# A nanobody against the helical face of UPF0122 protein AN640_05395

An aspartate stands out at this site, a charged side chain on a helical surface rich in aromatic rings. It belongs to the target, UPF0122 protein AN640_05395 from unclassified Candidatus Epulonipiscium. The binder is a 119-residue nanobody. All structures here are computer models, and all effects on binding are predicted from them rather than measured.

Target sequence: MEKFIEITYLFDFYHSLLTQKQQDIIVKYYFEDLSLAEIGEILNISRQGVYDSVKKAEHKLFEHEQKLKLWHKFKKQNNLLNQLEELEIDNLAVKDLIHQLRSEL

Starting nanobody: QVQLVESGGGLVQAGGSLRLSCAASGYTSSIFFMGWYRQAPGKERELVAGISARLGLTYYADSVKGRFTISRDNAKNTVYLQMNSLKPEDTAVYYCAAWTYSNPDVPYWGQGTQVTVSS

Predicted complex (target, then binder):
């Protein structure tokens, strides 16, 4: 479950930086919930070959986050906006700016 | 801070249909995945269907594939679960959940809506 959710948000940010083959294997395994054996039948490769391909695609997603940190930055910005709203600043201009910042994320 | 409000549950005969709705409010732009969970009495809560926010990729549990369809109306920040060909084993409380980038390990939960399928 945690791995599935983690892969989901990494894929949201980085799917276009994966090869088409890597995108396909992630979608089949995590979003179509196919077993390694089922994917192997579809792709005409062994269960172990599927497992290796899934792990390689996962590694690429983590590698992109390690280099680009888009998820980390997005998380940090959302946390700062949450903290700012918790201050309950009674100023319409401030409230409007917070709203604008959230819409750009 | 995301709030989820479910609607659409009820009593239906086997073979019938229901459509559940989950309206999200608050910081909905931080949602990356929304799903429907269900919990029957004495059982653990299970993910039934889900949809990713940016790519619209869908997930279905084996027990509901071909019968249930999840969809999202981005303009209304609402996720729907169309449940067709309902069976008595689909009887459960159905919960909407939303996973956010700010707290990806713990989803926001709705209050739940009862679905009862009579034979």
């Amino acid at each position: 479950m945690e791995k599935f959710i983690e892969i989901t948000y990494l894929f949201d940010f980085y799917h276009s930086l994966l090869t088409q083959k890597q995108q396909d294997i992630i979608v089949k395994y995590y979003f179509e919930d196919l077993s390694l054996a089922e994917i192997g039948e579809i792709l005409n490769i062994s269960r172990q070959g599927v497992y290796d391909s899934v792990k390689k695609a996962e590694h690429k997603l983590f590698e992109h986050e390690q280099k680009l940190k888009l998820w980390h930055k997005f998380k940090k910005q959302n946390n700062l906006l949450n903290q700012l709203e918790e201050l309950e600043i009674d100023n319409l201009a401030v409230k409007d700016l917070i709203h604008q910042l959230r819409s750009e994320l | 801070q995301v709030q989820l409000v479910e609607s659409g549950g009820g009593l239906v005969q086997a073979g019938g249909s229901l459509r559940l709705s989950c309206a999200a409010s608050g910081y909905t732009s931080s949602i990356f995945f929304m799903g429907w969970y269900r919990q029957a009495p004495g059982k653990e809560r299970e993910l039934v269907a889900g949809i990713s926010a940016r790519l619209g990729l869908t997930y279905y549990a084996d027990s509901v594939k071909g019968r249930f369809t999840i969809s999202r109306d981005n303009a209304k920040n609402t996720v729907y679960l169309q449940m067709n060909s309902l069976k008595p084993e689909d009887t459960a409380v159905y919960y909407c959940a939303a996973w956010t980038y700010s707290n990806p390990d713990v989803p926001y939960w709705g209050q739940g809506t009862q679905v009862t399928v009579s034979s």

Numbering runs sequentially along each chain and follows no antibody scheme. In the starting model the aspartate, target Asp12, takes a hydrogen bond from binder Tyr101 in CDR3. Each mutant is made from the parent sequence, meaning the best design so far, and compared with it.

## The CDR1 edge near target Arg102

S29R changes a CDR1 serine that only grazes target Arg102. The predicted interaction keeps about the strength of the parent's. The arginine brushes target Ser103 instead, apparently finding little to hold, and the parent sequence stays as it is.

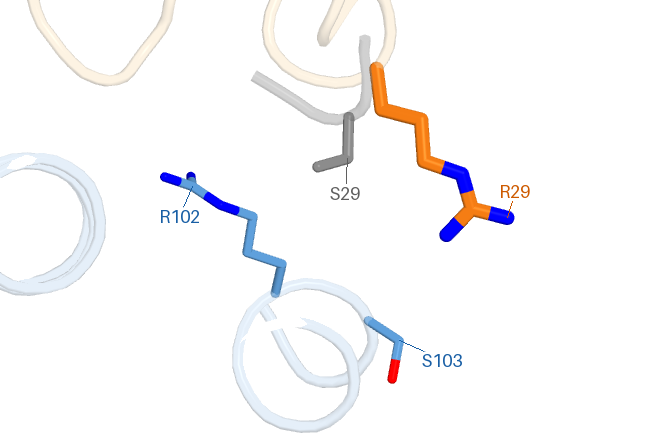
S29R beside target Arg102 and Ser103, with the old side chain gray, the new one orange and the target's residues blue. These views use one predicted model apiece and draw its polar contacts as dashes; the text goes by what most predictions agree on, which may be fewer bonds.

S29A removes the hydroxyl from the same serine next to target Arg102. This leaves the binder about as potent as before in the prediction, and the swap is not kept. The alanine makes the same glancing contact. Elsewhere, binder Tyr101 loses its hydrogen bond to target Asp12, which suggests that this bond alone is not decisive.

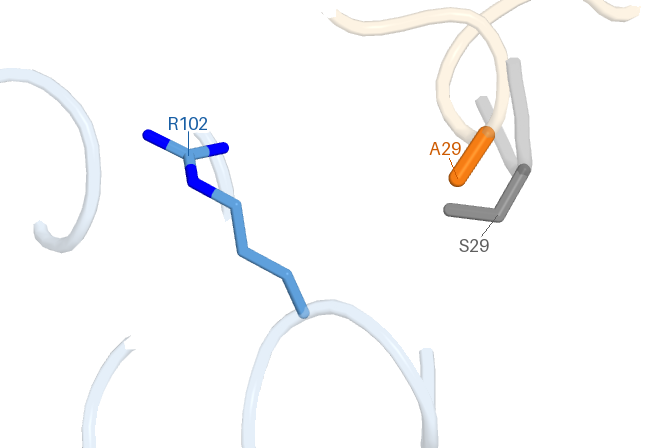
S29A beside target Arg102.

## The CDR1 phenylalanines and their surroundings

F33L/L55I alters two loops. Binder Phe33 in CDR1 rests on target Phe4 and Thr8, while binder Leu55 in CDR2 lies against target Phe11 and His15. The mutant is predicted to be a weaker binder than the parent sequence and is dropped. It cannot be placed reliably on the target, so there are no new contacts to read. The lost ring, the shifted branch point at position 55, or both could be responsible.

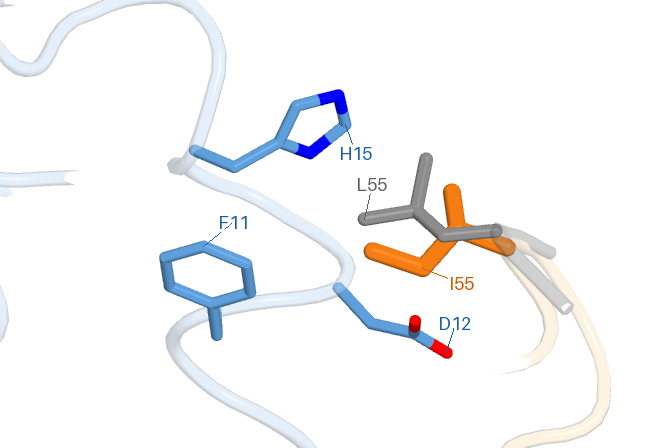
L55I with target Phe11, Asp12 and His15.

F32T puts a small polar residue in place of the CDR1 ring that covers target Ile5, Thr8 and Tyr9. Relative to the parent sequence, predicted binding deteriorates. No dependable model of the complex emerges, but threonine is probably too short to span this turn of helix as the ring does. The binder keeps Phe32.

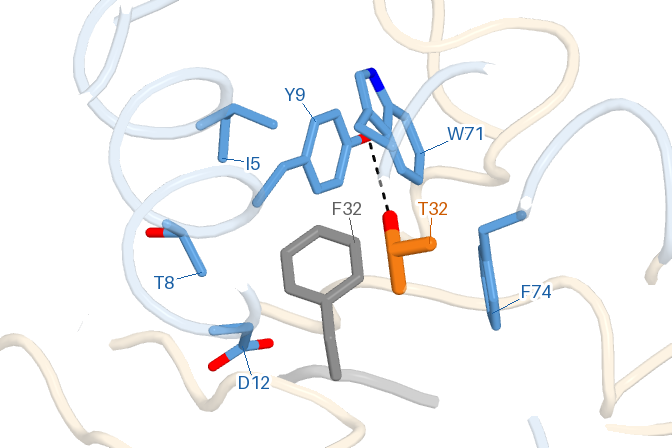
F32T with target Ile5, Thr8, Tyr9, Asp12, Trp71 and Phe74.

S30D adds a negative charge to CDR1, where the serine just reaches target Asn78. Predicted affinity improves, and Asp30 enters the parent sequence. The aspartate only skims target Phe74 and Asn78, so the contacts do not really explain the gain. A carboxylate can accept a hydrogen bond from an asparagine amide, though this model shows none there.

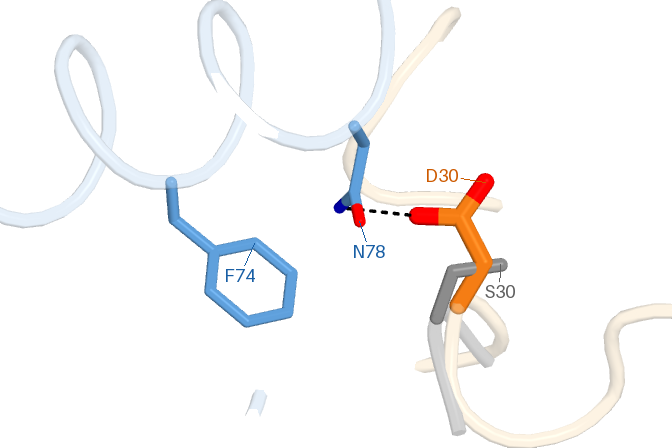
S30D near target Phe74 and Asn78.

## CDR2 around target Phe11, Asp12 and Phe31

L57W enlarges a CDR2 leucine seated among target Phe11, Val27 and Phe31. Modelled binding drops, and the leucine stays. Tryptophan meets the same residues, but other contacts disappear: binder Phe33 with target Thr8, binder Tyr59 with target Asp33, and the hydrogen bond from binder Lys65 to the backbone of target Glu32. The indole probably props the nanobody away from the surface.

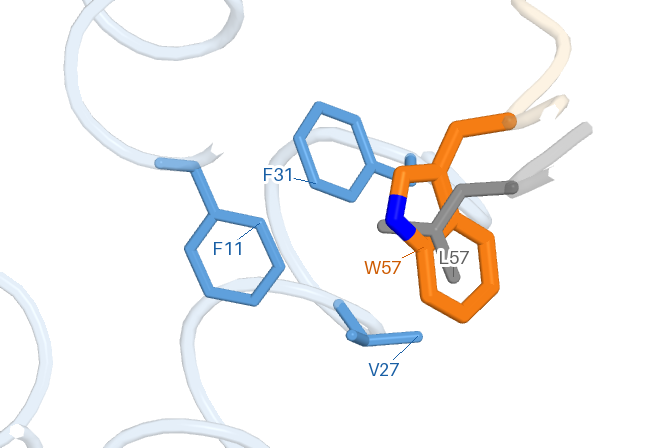
L57W against target Phe11, Val27 and Phe31.

S52T/R54H changes two CDR2 residues. Binder Ser52 has marginal contact with target Thr8, and binder Arg54 lies against target Asp12, forming a salt bridge. The computed interaction gains strength over the parent's, and both swaps are carried forward. Thr52 now leans on target Phe31, while His54 stays against target Asp12 and hydrogen-bonds to it. The added methyl may supply useful nonpolar contact, and histidine may be an adequate partner for the acid, but neither swap can be credited separately.

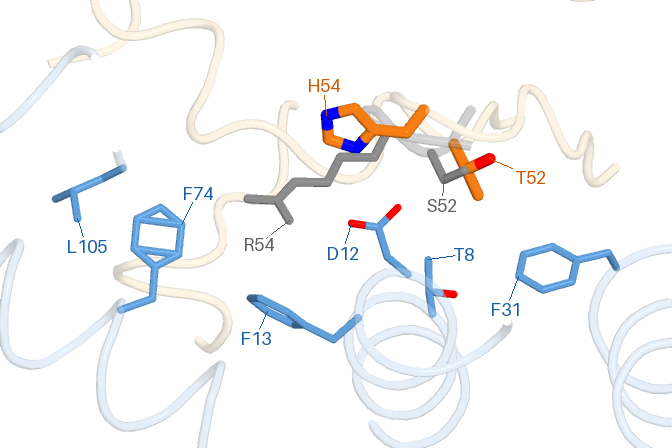
S52T/R54H with target Thr8, Asp12, Phe13, Phe31, Phe74 and Leu105.

## CDR3 and CDR1 along the target's first helix

W99F trims the CDR3 aromatic that sits on target Ile5. It renders the binder more potent in the prediction, so Phe99 joins the parent sequence. The smaller ring still covers target Ile5, and binder Asp105 now reaches target Met1. Less bulk plausibly lets the loop settle more comfortably while preserving the hydrophobic contact.

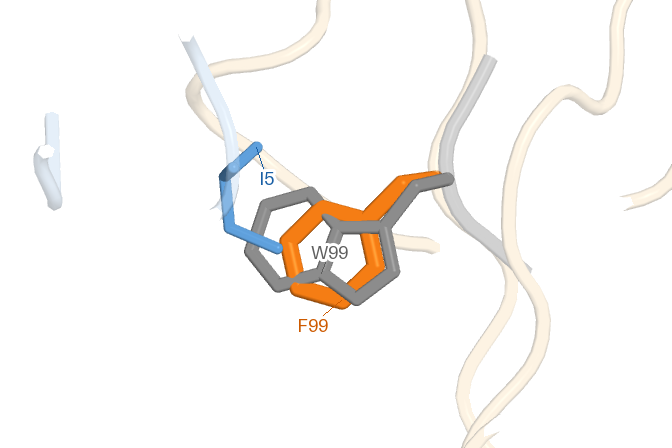
W99F beside target Ile5.

F99V replaces that phenylalanine on target Ile5 with a short, branched side chain. This mutant is predicted to be a far weaker binder than the parent sequence, which keeps Phe99. Its position on the target is too uncertain to interpret. Taken with the tryptophan result, this suggests a preferred size, with valine too short to reach and the indole larger than needed.

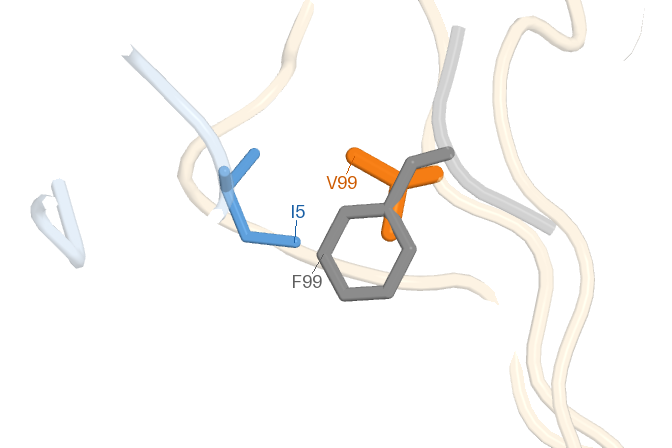
F99V beside target Ile5.

F33L/Y101L turns two binder aromatics into leucines. Phe33 currently contacts target Phe4, Ile5 and Thr8. Tyr101 nestles among target Tyr9, Phe13, Trp71 and Phe74, with a hydrogen bond to target Asp12 and a backbone hydrogen bond to target Trp71. Against the parent sequence, predicted binding deteriorates sharply, and neither swap is kept.

Binder Leu33 scarcely reaches the old partners, and Leu101 retains only target Tyr9 and Phe74. Binder Tyr27 also loses its packing and hydrogen bond with target Asn78, and binder Lys65 its bond to target Glu32. Hydrophobicity alone seems a poor substitute for the rings' reach and flat faces, although the cost cannot be divided between the swaps.

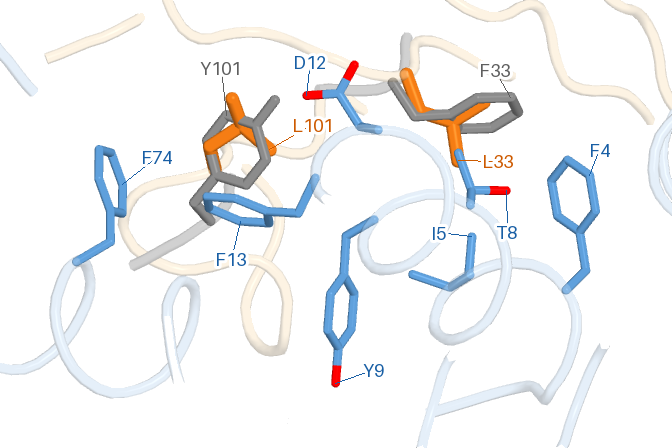
F33L/Y101L with target Phe4, Ile5, Thr8, Tyr9, Asp12, Phe13 and Phe74.

D30T/P104V changes binder Asp30, in light contact with target Phe74 and Asn78, and the CDR3 proline lying against target Met1, Tyr9 and Trp71. Predicted affinity is severely compromised, and the parent sequence stands. Binder Thr30 settles on target Phe74, and Val104 keeps target Tyr9 and Trp71. Target Met1 trades binder positions 104 and 105 for framework Leu47, while binder Tyr27 lets go of target Asn78. Binder Asp105 also ends up near target Glu2, a like charge. Losing proline's backbone constraint may rearrange CDR3, but removing the aspartate could matter too.

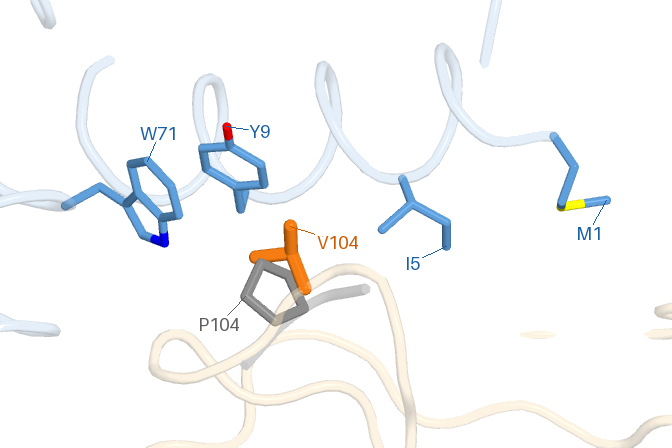
P104V with target Met1, Ile5, Tyr9 and Trp71.

F99I/Y101L makes two CDR3 residues aliphatic: Phe99 on target Ile5, and Tyr101 in the aromatic cluster beside target Asp12. Modelled binding drops steeply, and the mutant is set aside. There is no trustworthy bound arrangement to inspect. The result fits a preference for rings at these positions without isolating either one.

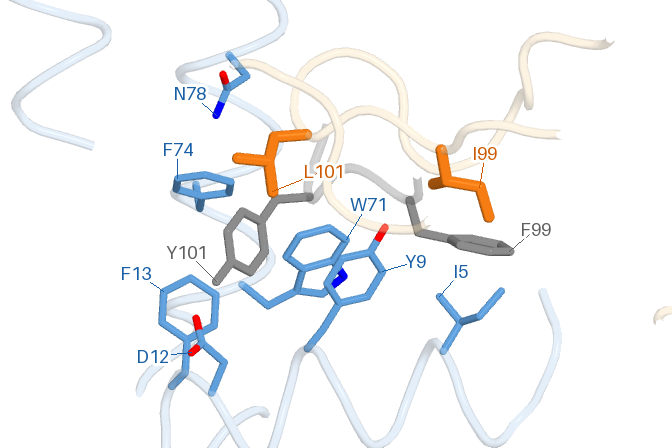
F99I/Y101L with target Ile5, Tyr9, Asp12, Phe13, Trp71, Phe74 and Asn78.

F33V changes only the CDR1 ring over target Phe4, Ile5 and Thr8. The predicted interaction loses a great deal of strength against the parent's, so Phe33 remains. Again the complex cannot be modelled with confidence, but this time the loss belongs to position 33 alone. Valine probably cannot fill the space that the ring occupies against the helix.

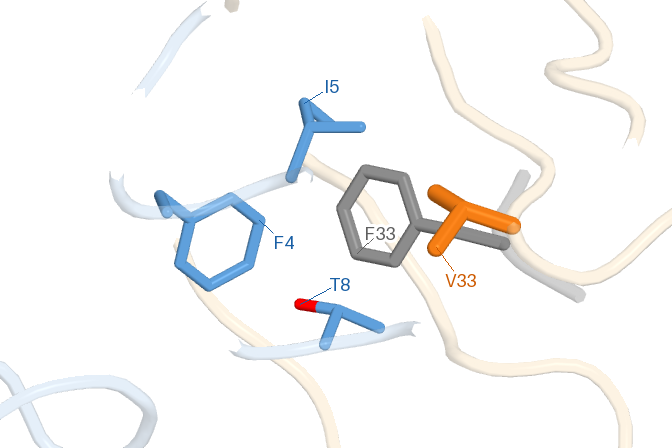
F33V with target Phe4, Ile5 and Thr8.

## The polar rim at target Asn78 and Arg102

S102T adds a methyl to a CDR3 serine that hydrogen-bonds to target Asn78. The swap is predicted to make the binder more potent, and it passes into the parent sequence. Threonine keeps the bond and also presses against target Asn78. That snugger fit is the likely benefit, and it comes even though binder His54 loses its hydrogen bond to target Asp12.

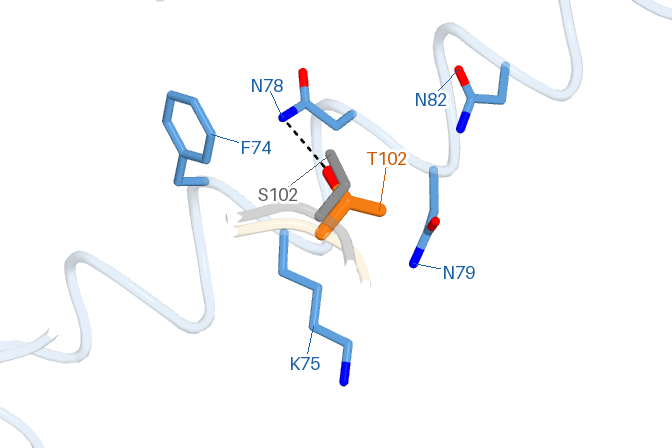
S102T with target Phe74, Lys75, Asn78, Asn79 and Asn82.

T102Y exchanges this threonine, held against target Asn78, for a longer hydroxyl-bearing residue. The mutant is expected to be a weaker binder than the parent sequence, and Thr102 stays. Tyrosine spreads over target Lys75, Asn78 and Asn79 and moves the hydrogen bond to Asn79. Binder His54 regains its bond to target Asp12, and binder Asp30 gains contact with target Phe74. However, target Asn78 loses its packing with binder Tyr27 and a hydrogen bond that binder Asp30 makes in the current parent. The compact network around this asparagine seems to be worth more than the wider contact.

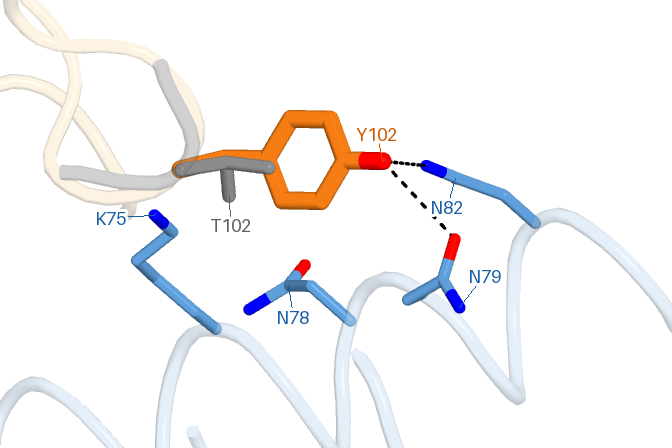
T102Y with target Lys75, Asn78, Asn79 and Asn82.

S29R returns in this newer background, where the serine still only grazes target Arg102. Relative to the parent sequence, predicted binding is essentially unchanged, and Ser29 is retained. The arginine now lies against target Ser103 and hydrogen-bonds to the backbone of target Ser103 and Leu105. The cost of ordering and desolvating a flexible side chain may cancel what those bonds provide.

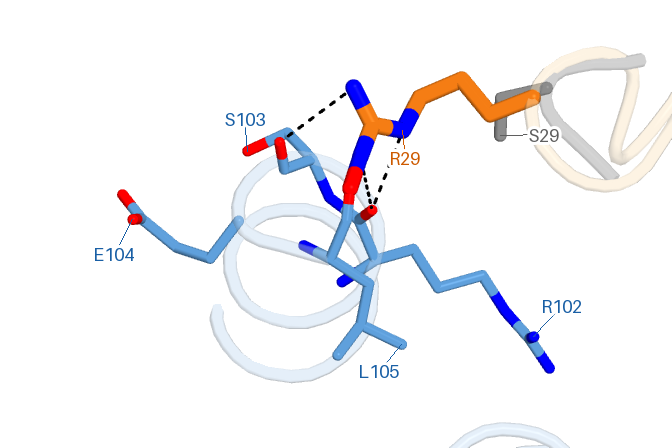
S29R with target Arg102, Ser103, Glu104 and Leu105.

## The whole interface

The best design carries S30D/S52T/R54H/W99F/S102T. It is predicted to bind far better than the starting nanobody, and its interface is modelled with confidence.

Final nanobody: QVQLVESGGGLVQAGGSLRLSCAASGYTSDIFFMGWYRQAPGKERELVAGITAHLGLTYYADSVKGRFTISRDNAKNTVYLQMNSLKPEDTAVYYCAAFTYTNPDVPYWGQGTQVTVSS

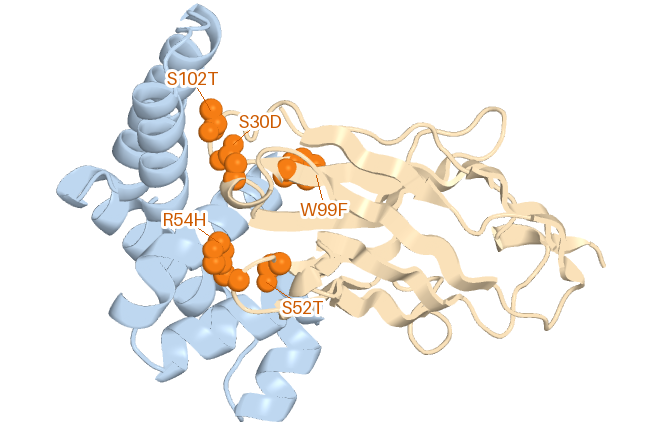
The final complex, with the target pale blue, the binder pale orange and the side chains that differ from the start as orange spheres.

The predictions favor an aromatic core against the target's first helix. Binder Phe32, Phe33 and Phe99 cover target Phe4, Ile5, Thr8 and Tyr9, while binder Tyr101 enters the aromatic cluster and offers a hydrogen bond to target Asp12. Small side chains at binder positions 32, 33 and 99 are disfavored, and phenylalanine suits 99 better than tryptophan. Binder Tyr101, Pro104 and Leu55 look worth keeping, though they were changed only alongside other residues.

Around that core, the models prefer side chains of modest size. In CDR2 these are Leu57 on the target's Phe11, Val27 and Phe31 patch, and the Thr52 and His54 pair. At target Asn78 they are the compact hydrogen-bonding partners Asp30 and Thr102, joined by binder Tyr27. Binder position 29 is indifferent to the swaps tried. Tryptophan at 57 and tyrosine at 102 are best avoided, since in the models each makes contacts of its own while its neighbours lose theirs.